Nanobody variants against Clostridium thioredoxin

The target was a thioredoxin from Clostridium, a member of a family of small redox proteins. The binder was a 119-residue nanobody (VHH), numbered sequentially along its chain rather than by an antibody scheme.

Target sequence: MAITELNNDNFKSKVESQEVVLIEFYADWCNVCKQLIEVLEVVAKENSKVKFYKINTEENKALSREYRVLSLPTFLVFKNGEMVEKINGFKPKQEIEQLLEKYI

Starting nanobody: QVQLQESGGGLVQAGGSLRLSCAASGITGSTRVPAWYRQTPGKQRERIAIIMEGGRLEYVDSVKGRFTISRDDAKNTMYLQMNSLIPEDTAVYYCNLAVYENGMWRLFWGRGTQVTVSS

Modelled complex:
């Protein structure tokens, strides 16, 4: 149930090849980011229709700039390769599940 | 609105030292994570030093023992002491500040200062 790391090299293919993708941008120093990753791991275990990934902003500055990641955590939702949500800050499990219901 | 301004860059001979400063204005929160990054042409910006929440310092291996990050919260200023410089340290150096508010870290960047180390 560990969430897969993406990077500049595989980001596009993973986003475009899957119907609904959620990606968390994080940093290793960001404890609330790790808390959100733990919530997403639970949601991923219970939701096979959404693919979950994480991106380390320290190692992927170009992606962070492209999506204007100005706060951490930030997560994006893609539907059929197009960004449909950009959410700043921690969200509890129920709010994430309700958000994703709009796209699955 | 938070603004960061680096200073202290310039040209220095190999083996020499520089002290970079980063003055912050507009900070509203007291919980902060200051960091220094550098970037060479054609490469991604790299974090080289950080003061973690709780005060723990971390450095990348290439600068350990030579660079020291510090801060003066009364002056809203962070520093990078750079000793034993080598030509490979030539880069644009950026200060970065994360400020915690409302369940998230807001990220702020300086405009960068050039450091050039001649052989």

The site on the target comprised W29, C30, N31 and V32, the helical residues E58 and K61, the loop from V69 to P73, and N88 to F90. At the start, binder V33, I50, M52, A98, W105 and L107 surrounded target W29. In CDR3, W105 and L107 made backbone hydrogen bonds with target L72 and L70, respectively, while framework residues Y37 and R47 engaged target E58.

Every structure and every effect on binding described here came from computation, not experiment. Each variant was made from the best design so far, called the template, and compared with it. Swaps always refer to the binder.

1. Variant I50F/R106Y was predicted to bind far more loosely than the template. In CDR2, I50 had rested against target W29, while R106 in CDR3 had only grazed target L70 and S71. The variant could not be placed reliably, so its contacts were unknown. A phenylalanine may have crowded W29, but the two swaps could not be separated.

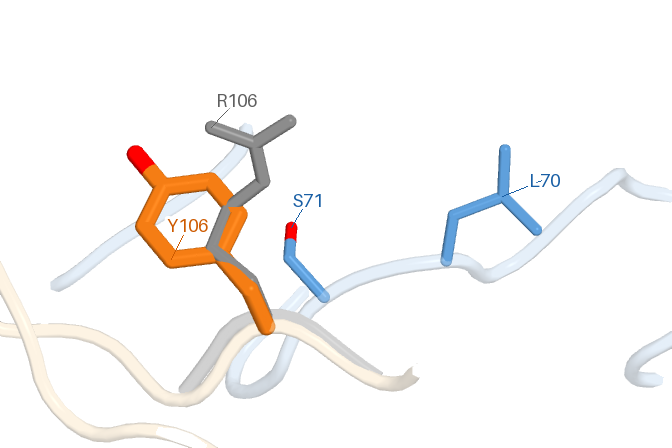
Close-up of R106Y beside target L70 and S71, with the old side chain in gray, the new one in orange and target residues in blue. The close-ups each come from a single predicted structure, whose polar contacts are dashed; the text follows the consensus of the predictions, so the two can differ.

2. Variant Y100R was annotated as affinity-lowering in the prediction. Y100, in CDR3, had made only marginal contact with target V32, and with arginine there the binding mode became uncertain. A charged, flexible side chain was plausibly a poor neighbour for valine, though so light a contact hardly explained the loss.

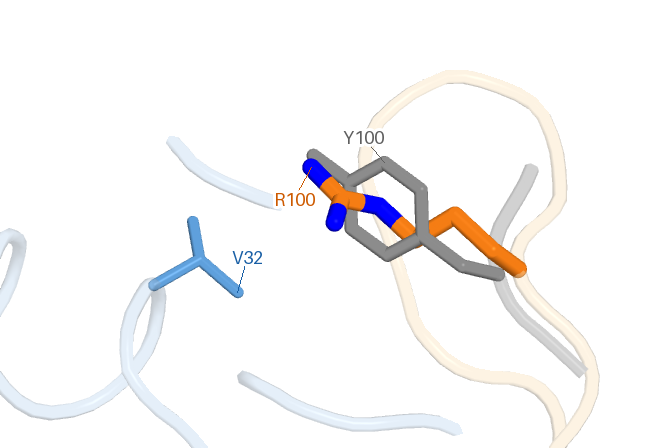
Close-up of Y100R with target V32.

3. Carrying A98K/L107Y in CDR3, the binder was expected to be weaker than the template. K98 still lay against target W29. Y107 kept the leucine's contacts, added packing on target S71 and hydrogen-bonded to the backbone of target V69. Elsewhere, binder V33 lost touch with W29, and target D28 gained a salt bridge with binder R47 but also came near the like charge of binder E58. The larger side chains may have disturbed the fit around W29 enough to outweigh the additions.

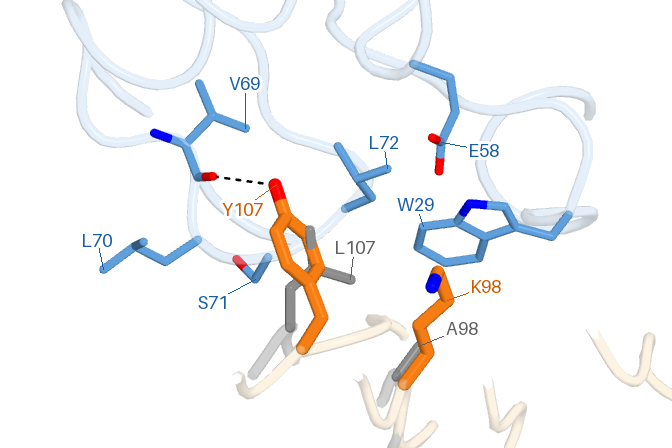
Close-up of L107Y and A98K with target W29, E58 and V69 to L72.

4. When R106I was evaluated, the resulting binder was predicted to be tighter than the template. Like the arginine, I106 merely brushed target L70 and S71, so contacts did not account for the gain. Because isoleucine favors an extended backbone, it may have steadied the segment whose neighbouring residues paired with the target. This variant became the template.

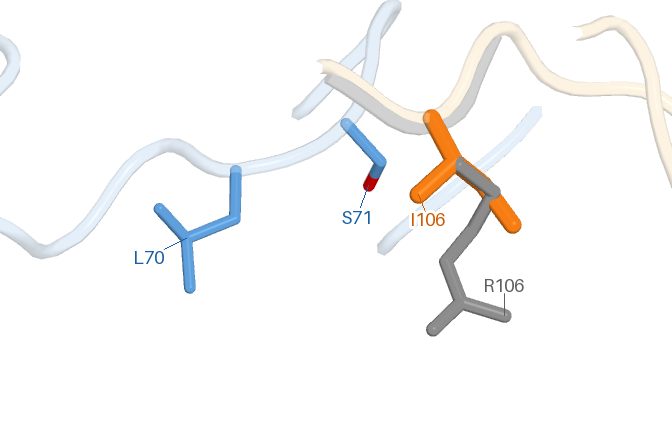
Close-up of R106I with target L70 and S71.

5. Variant M52F/M104Q was classed as lowering the computed affinity. F52, in CDR2, leaned on target W29 as the methionine had. In CDR3, M104 had spread across target S71, N88 and G89, whereas Q104 hydrogen-bonded to S71 and packed only on G89. Trading broad packing for a polar bond may have been costly, although F52 could also have contributed.

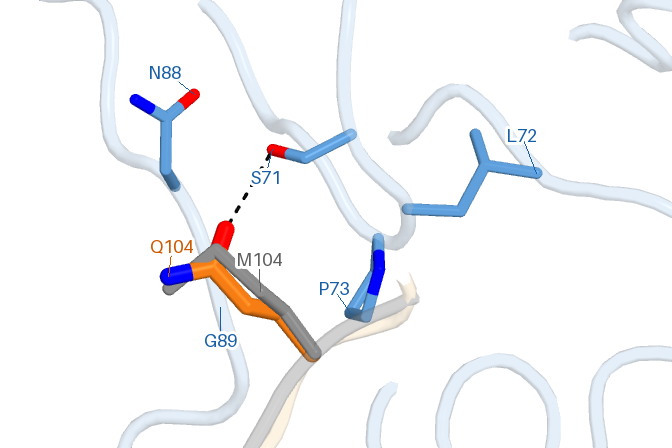
Close-up of M104Q with target S71, L72, P73, N88 and G89.

6. With V33R/A98T, the binder was modelled as far weaker than the template. V33 in CDR1 and A98 in CDR3 had both set small nonpolar side chains against target W29. No dependable complex emerged for the variant. Both replacements were larger and more polar, suggesting that at least one of these positions had little tolerance for such a change.

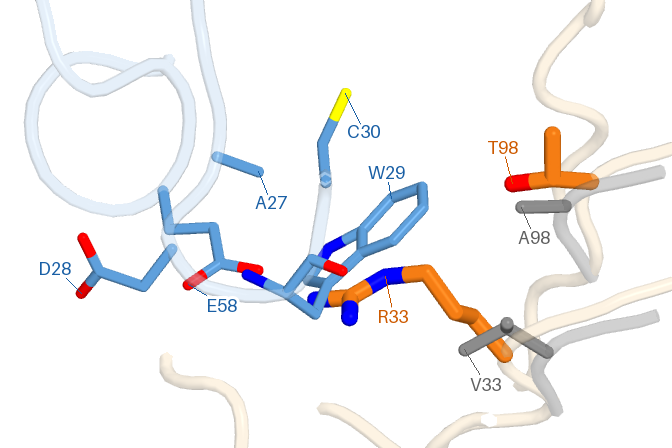
Close-up of V33R and A98T, with the variant laid onto the earlier design's pose, near target A27 to C30 and E58.

7. The next pair evaluated was M52Y/A98V, and the resulting binder was predicted to be much looser than the template. Both original residues had touched target W29, and the variant's position on the target was unresolved. All three variants that enlarged A98 had now fared poorly, consistent with a tight space beside W29, but each had carried a second swap.

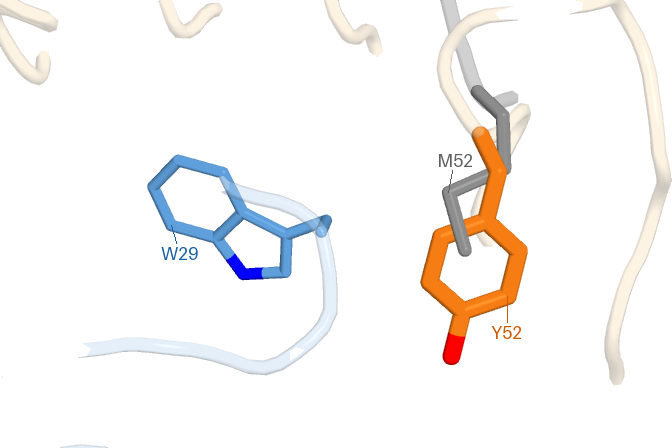
Close-up of M52Y with target W29.

8. Variant E58K/W105F was annotated as enhancing predicted affinity. Binder position 58, in CDR2, had no persistent target contact before or after. F105 kept the packing on target W29 and the backbone bond with target L72, but touched target V32 instead of C30. Binder E53 also gained a hydrogen bond to target N31. The smaller ring may have let the loop settle, and the lysine may have suited the nearby acidic target residues, but neither swap was tested alone. Both were carried into the new template.

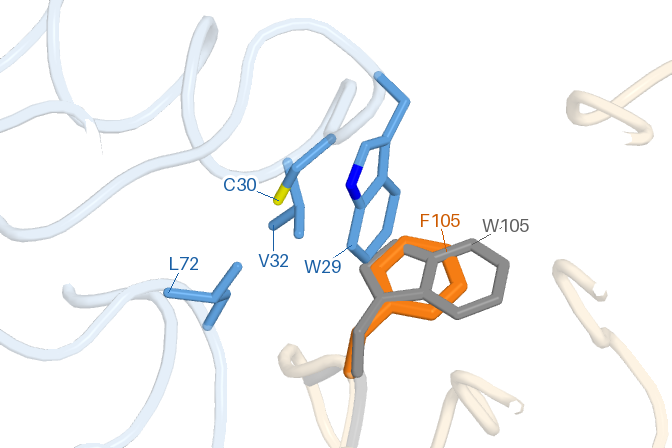
Close-up of W105F with target W29, C30, V32 and L72.

9. Carrying M52E/Y100L, the binder was expected to be about as strong as the template. E52 still packed on target W29, presumably through the nonpolar part of its side chain. Y100 had by now settled against target V32, which the shorter L100 scarcely reached. Either both swaps mattered little or their effects cancelled. The template was retained.

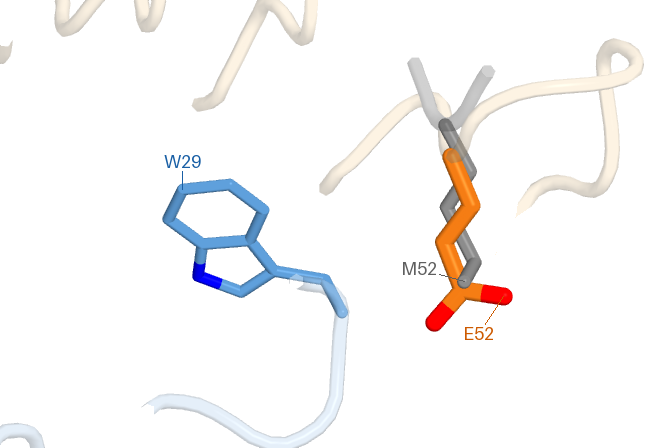
Close-up of M52E with target W29.

10. Evaluated alone, F105H gave a binder predicted to be about as tight as the template. H105 lost the contact with target V32 but preserved the packing on target W29 and the backbone bond with target L72. Those two interactions therefore seemed to be the main job of this position. The template kept F105.

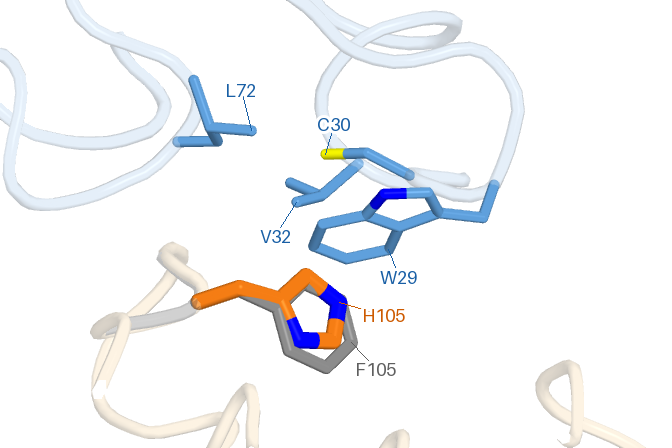
Close-up of F105H with target W29, C30, V32 and L72.

11. Variant Y100L/F105W was classed as sharply lowering the computed affinity. W105 kept its hold on target W29 and L72, but neither it nor L100 maintained contact with target V32. Two hydrogen bonds also disappeared, one from binder E53 to target N31 and one between the backbones of binder G103 and target F90. Together, the bulkier ring and the missing tyrosine may have shifted CDR3 out of place.

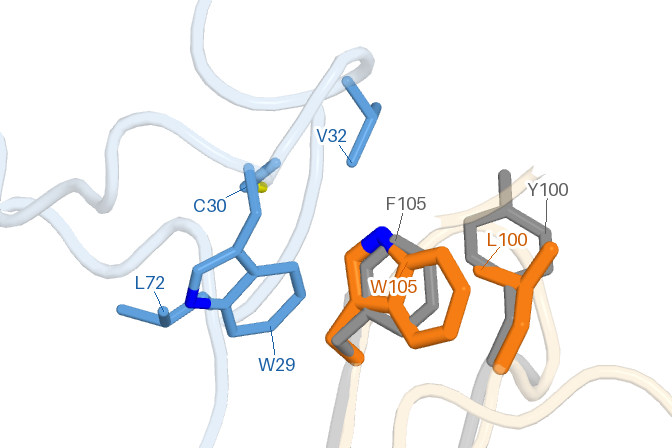
Close-up of F105W and Y100L with target W29, C30, V32 and L72.

12. With G29S/M52E, the binder was modelled as stronger than the template. Binder position 29, in CDR1, made no lasting target contact as glycine or serine, and E52 packed on target W29 as M52 had. The one addition was a hydrogen bond between framework R45 and target K61, involving the backbone. Contacts at the swapped positions did not explain the improvement, and neither swap could take sole credit. The pair passed into the new template.

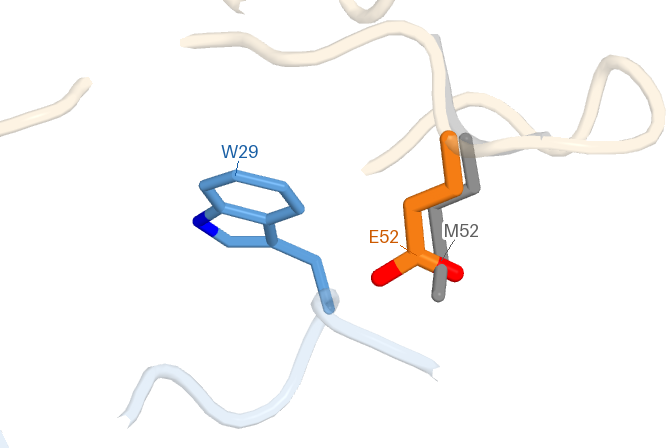
Close-up of M52E with target W29.

13. Y100L was then evaluated by itself, and the resulting binder was predicted to be looser than the template. Firm packing on target V32 dwindled to a glancing contact, suggesting that the tyrosine's reach mattered. In hindsight, M52E may have offset a similar loss in variant 9, although the templates differed.

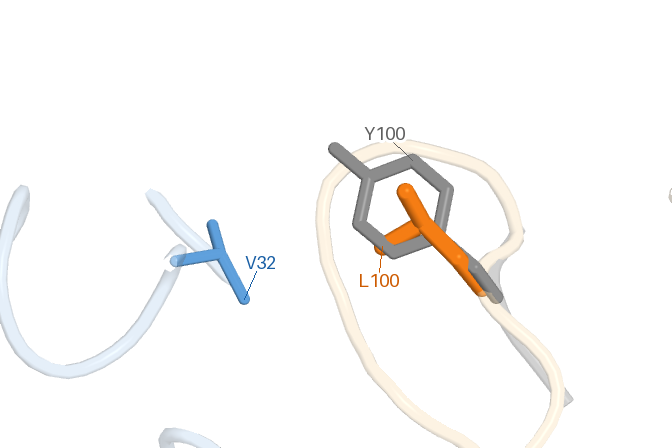
Close-up of Y100L with target V32.

14. Variant V99P/Y100L was annotated as affinity-lowering in the model. CDR3 position 99 had no regular target contact with either residue. L100 again only skimmed target V32, and binder E52 lost its packing on target W29. Proline may have altered the loop, but Y100L alone had already produced a comparable decline.

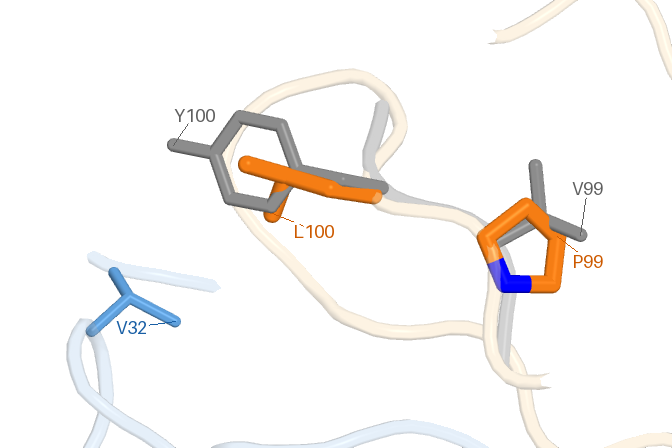
Close-up of Y100L and V99P with target V32.

15. Carrying Y100E/L107F, the binder was expected to be far weaker than the template. E100 hardly reached target V32. F107 still touched target W29 and L72 but lost both the packing and the backbone bond with target L70. Binder Y37 came away from target E58, and binder Q44 from target K61, while binder E53 gained packing on target N31 and a bond to its backbone. These scattered changes suggested that the whole binder had shifted, with either swap possibly responsible.

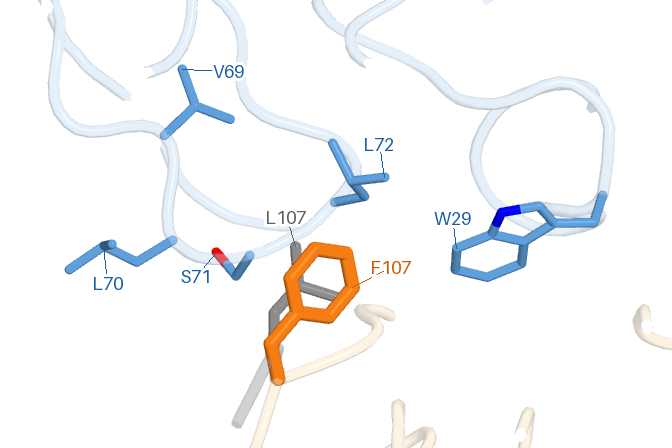
Close-up of L107F with target W29 and V69 to L72.

16. When F105Y was evaluated, the resulting binder was predicted to be about as tight as the template. Y105 kept the contacts with target W29, V32 and L72 and added packing on target C30. As with histidine, changing the peripheral contacts made little difference, and F105 stayed.

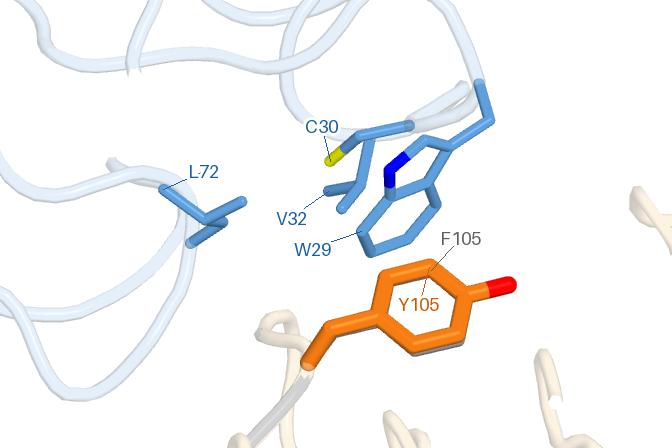
Close-up of F105Y with target W29, C30, V32 and L72.

The best design overall was variant 12, which carried G29S/M52E/E58K/W105F/R106I relative to the start. It had a confidently modelled interface and was predicted to bind far better than the starting nanobody.

Final sequence: QVQLQESGGGLVQAGGSLRLSCAASGITSSTRVPAWYRQTPGKQRERIAIIEEGGRLKYVDSVKGRFTISRDDAKNTMYLQMNSLIPEDTAVYYCNLAVYENGMFILFWGRGTQVTVSS

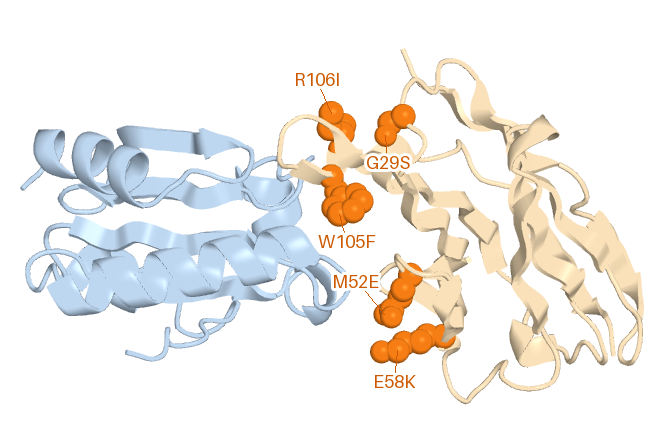
The whole final complex, with the target in pale blue, the binder in pale orange and side chains differing from the start as orange spheres.

For this target, the predictions favored a close fit around its W29, supplied by binder V33, I50, E52, A98, F105 and L107, together with backbone bonds from binder 103, 105 and 107 to target F90, L72 and L70. Position 105 did equally well with phenylalanine, histidine or tyrosine. Isoleucine was preferred to arginine at 106, and tyrosine, which reached target V32, was the best residue tried at 100. The best design also kept M104 across target S71, N88 and G89, and hydrogen-bonding or charged partners for target N31 (binder E53), E58 (binder Y37 and R47) and K61 (binder R45).

The predictions argued against shorter or charged replacements for Y100. Less certainly, because these swaps came in pairs, they disfavored larger residues at 33, 50 and 98, aromatics at 52 and 107, glutamine at 104 and a return to tryptophan at 105. Extra contacts did not by themselves improve predicted binding, and preserving the W29 packing and the backbone pairing appeared to matter more.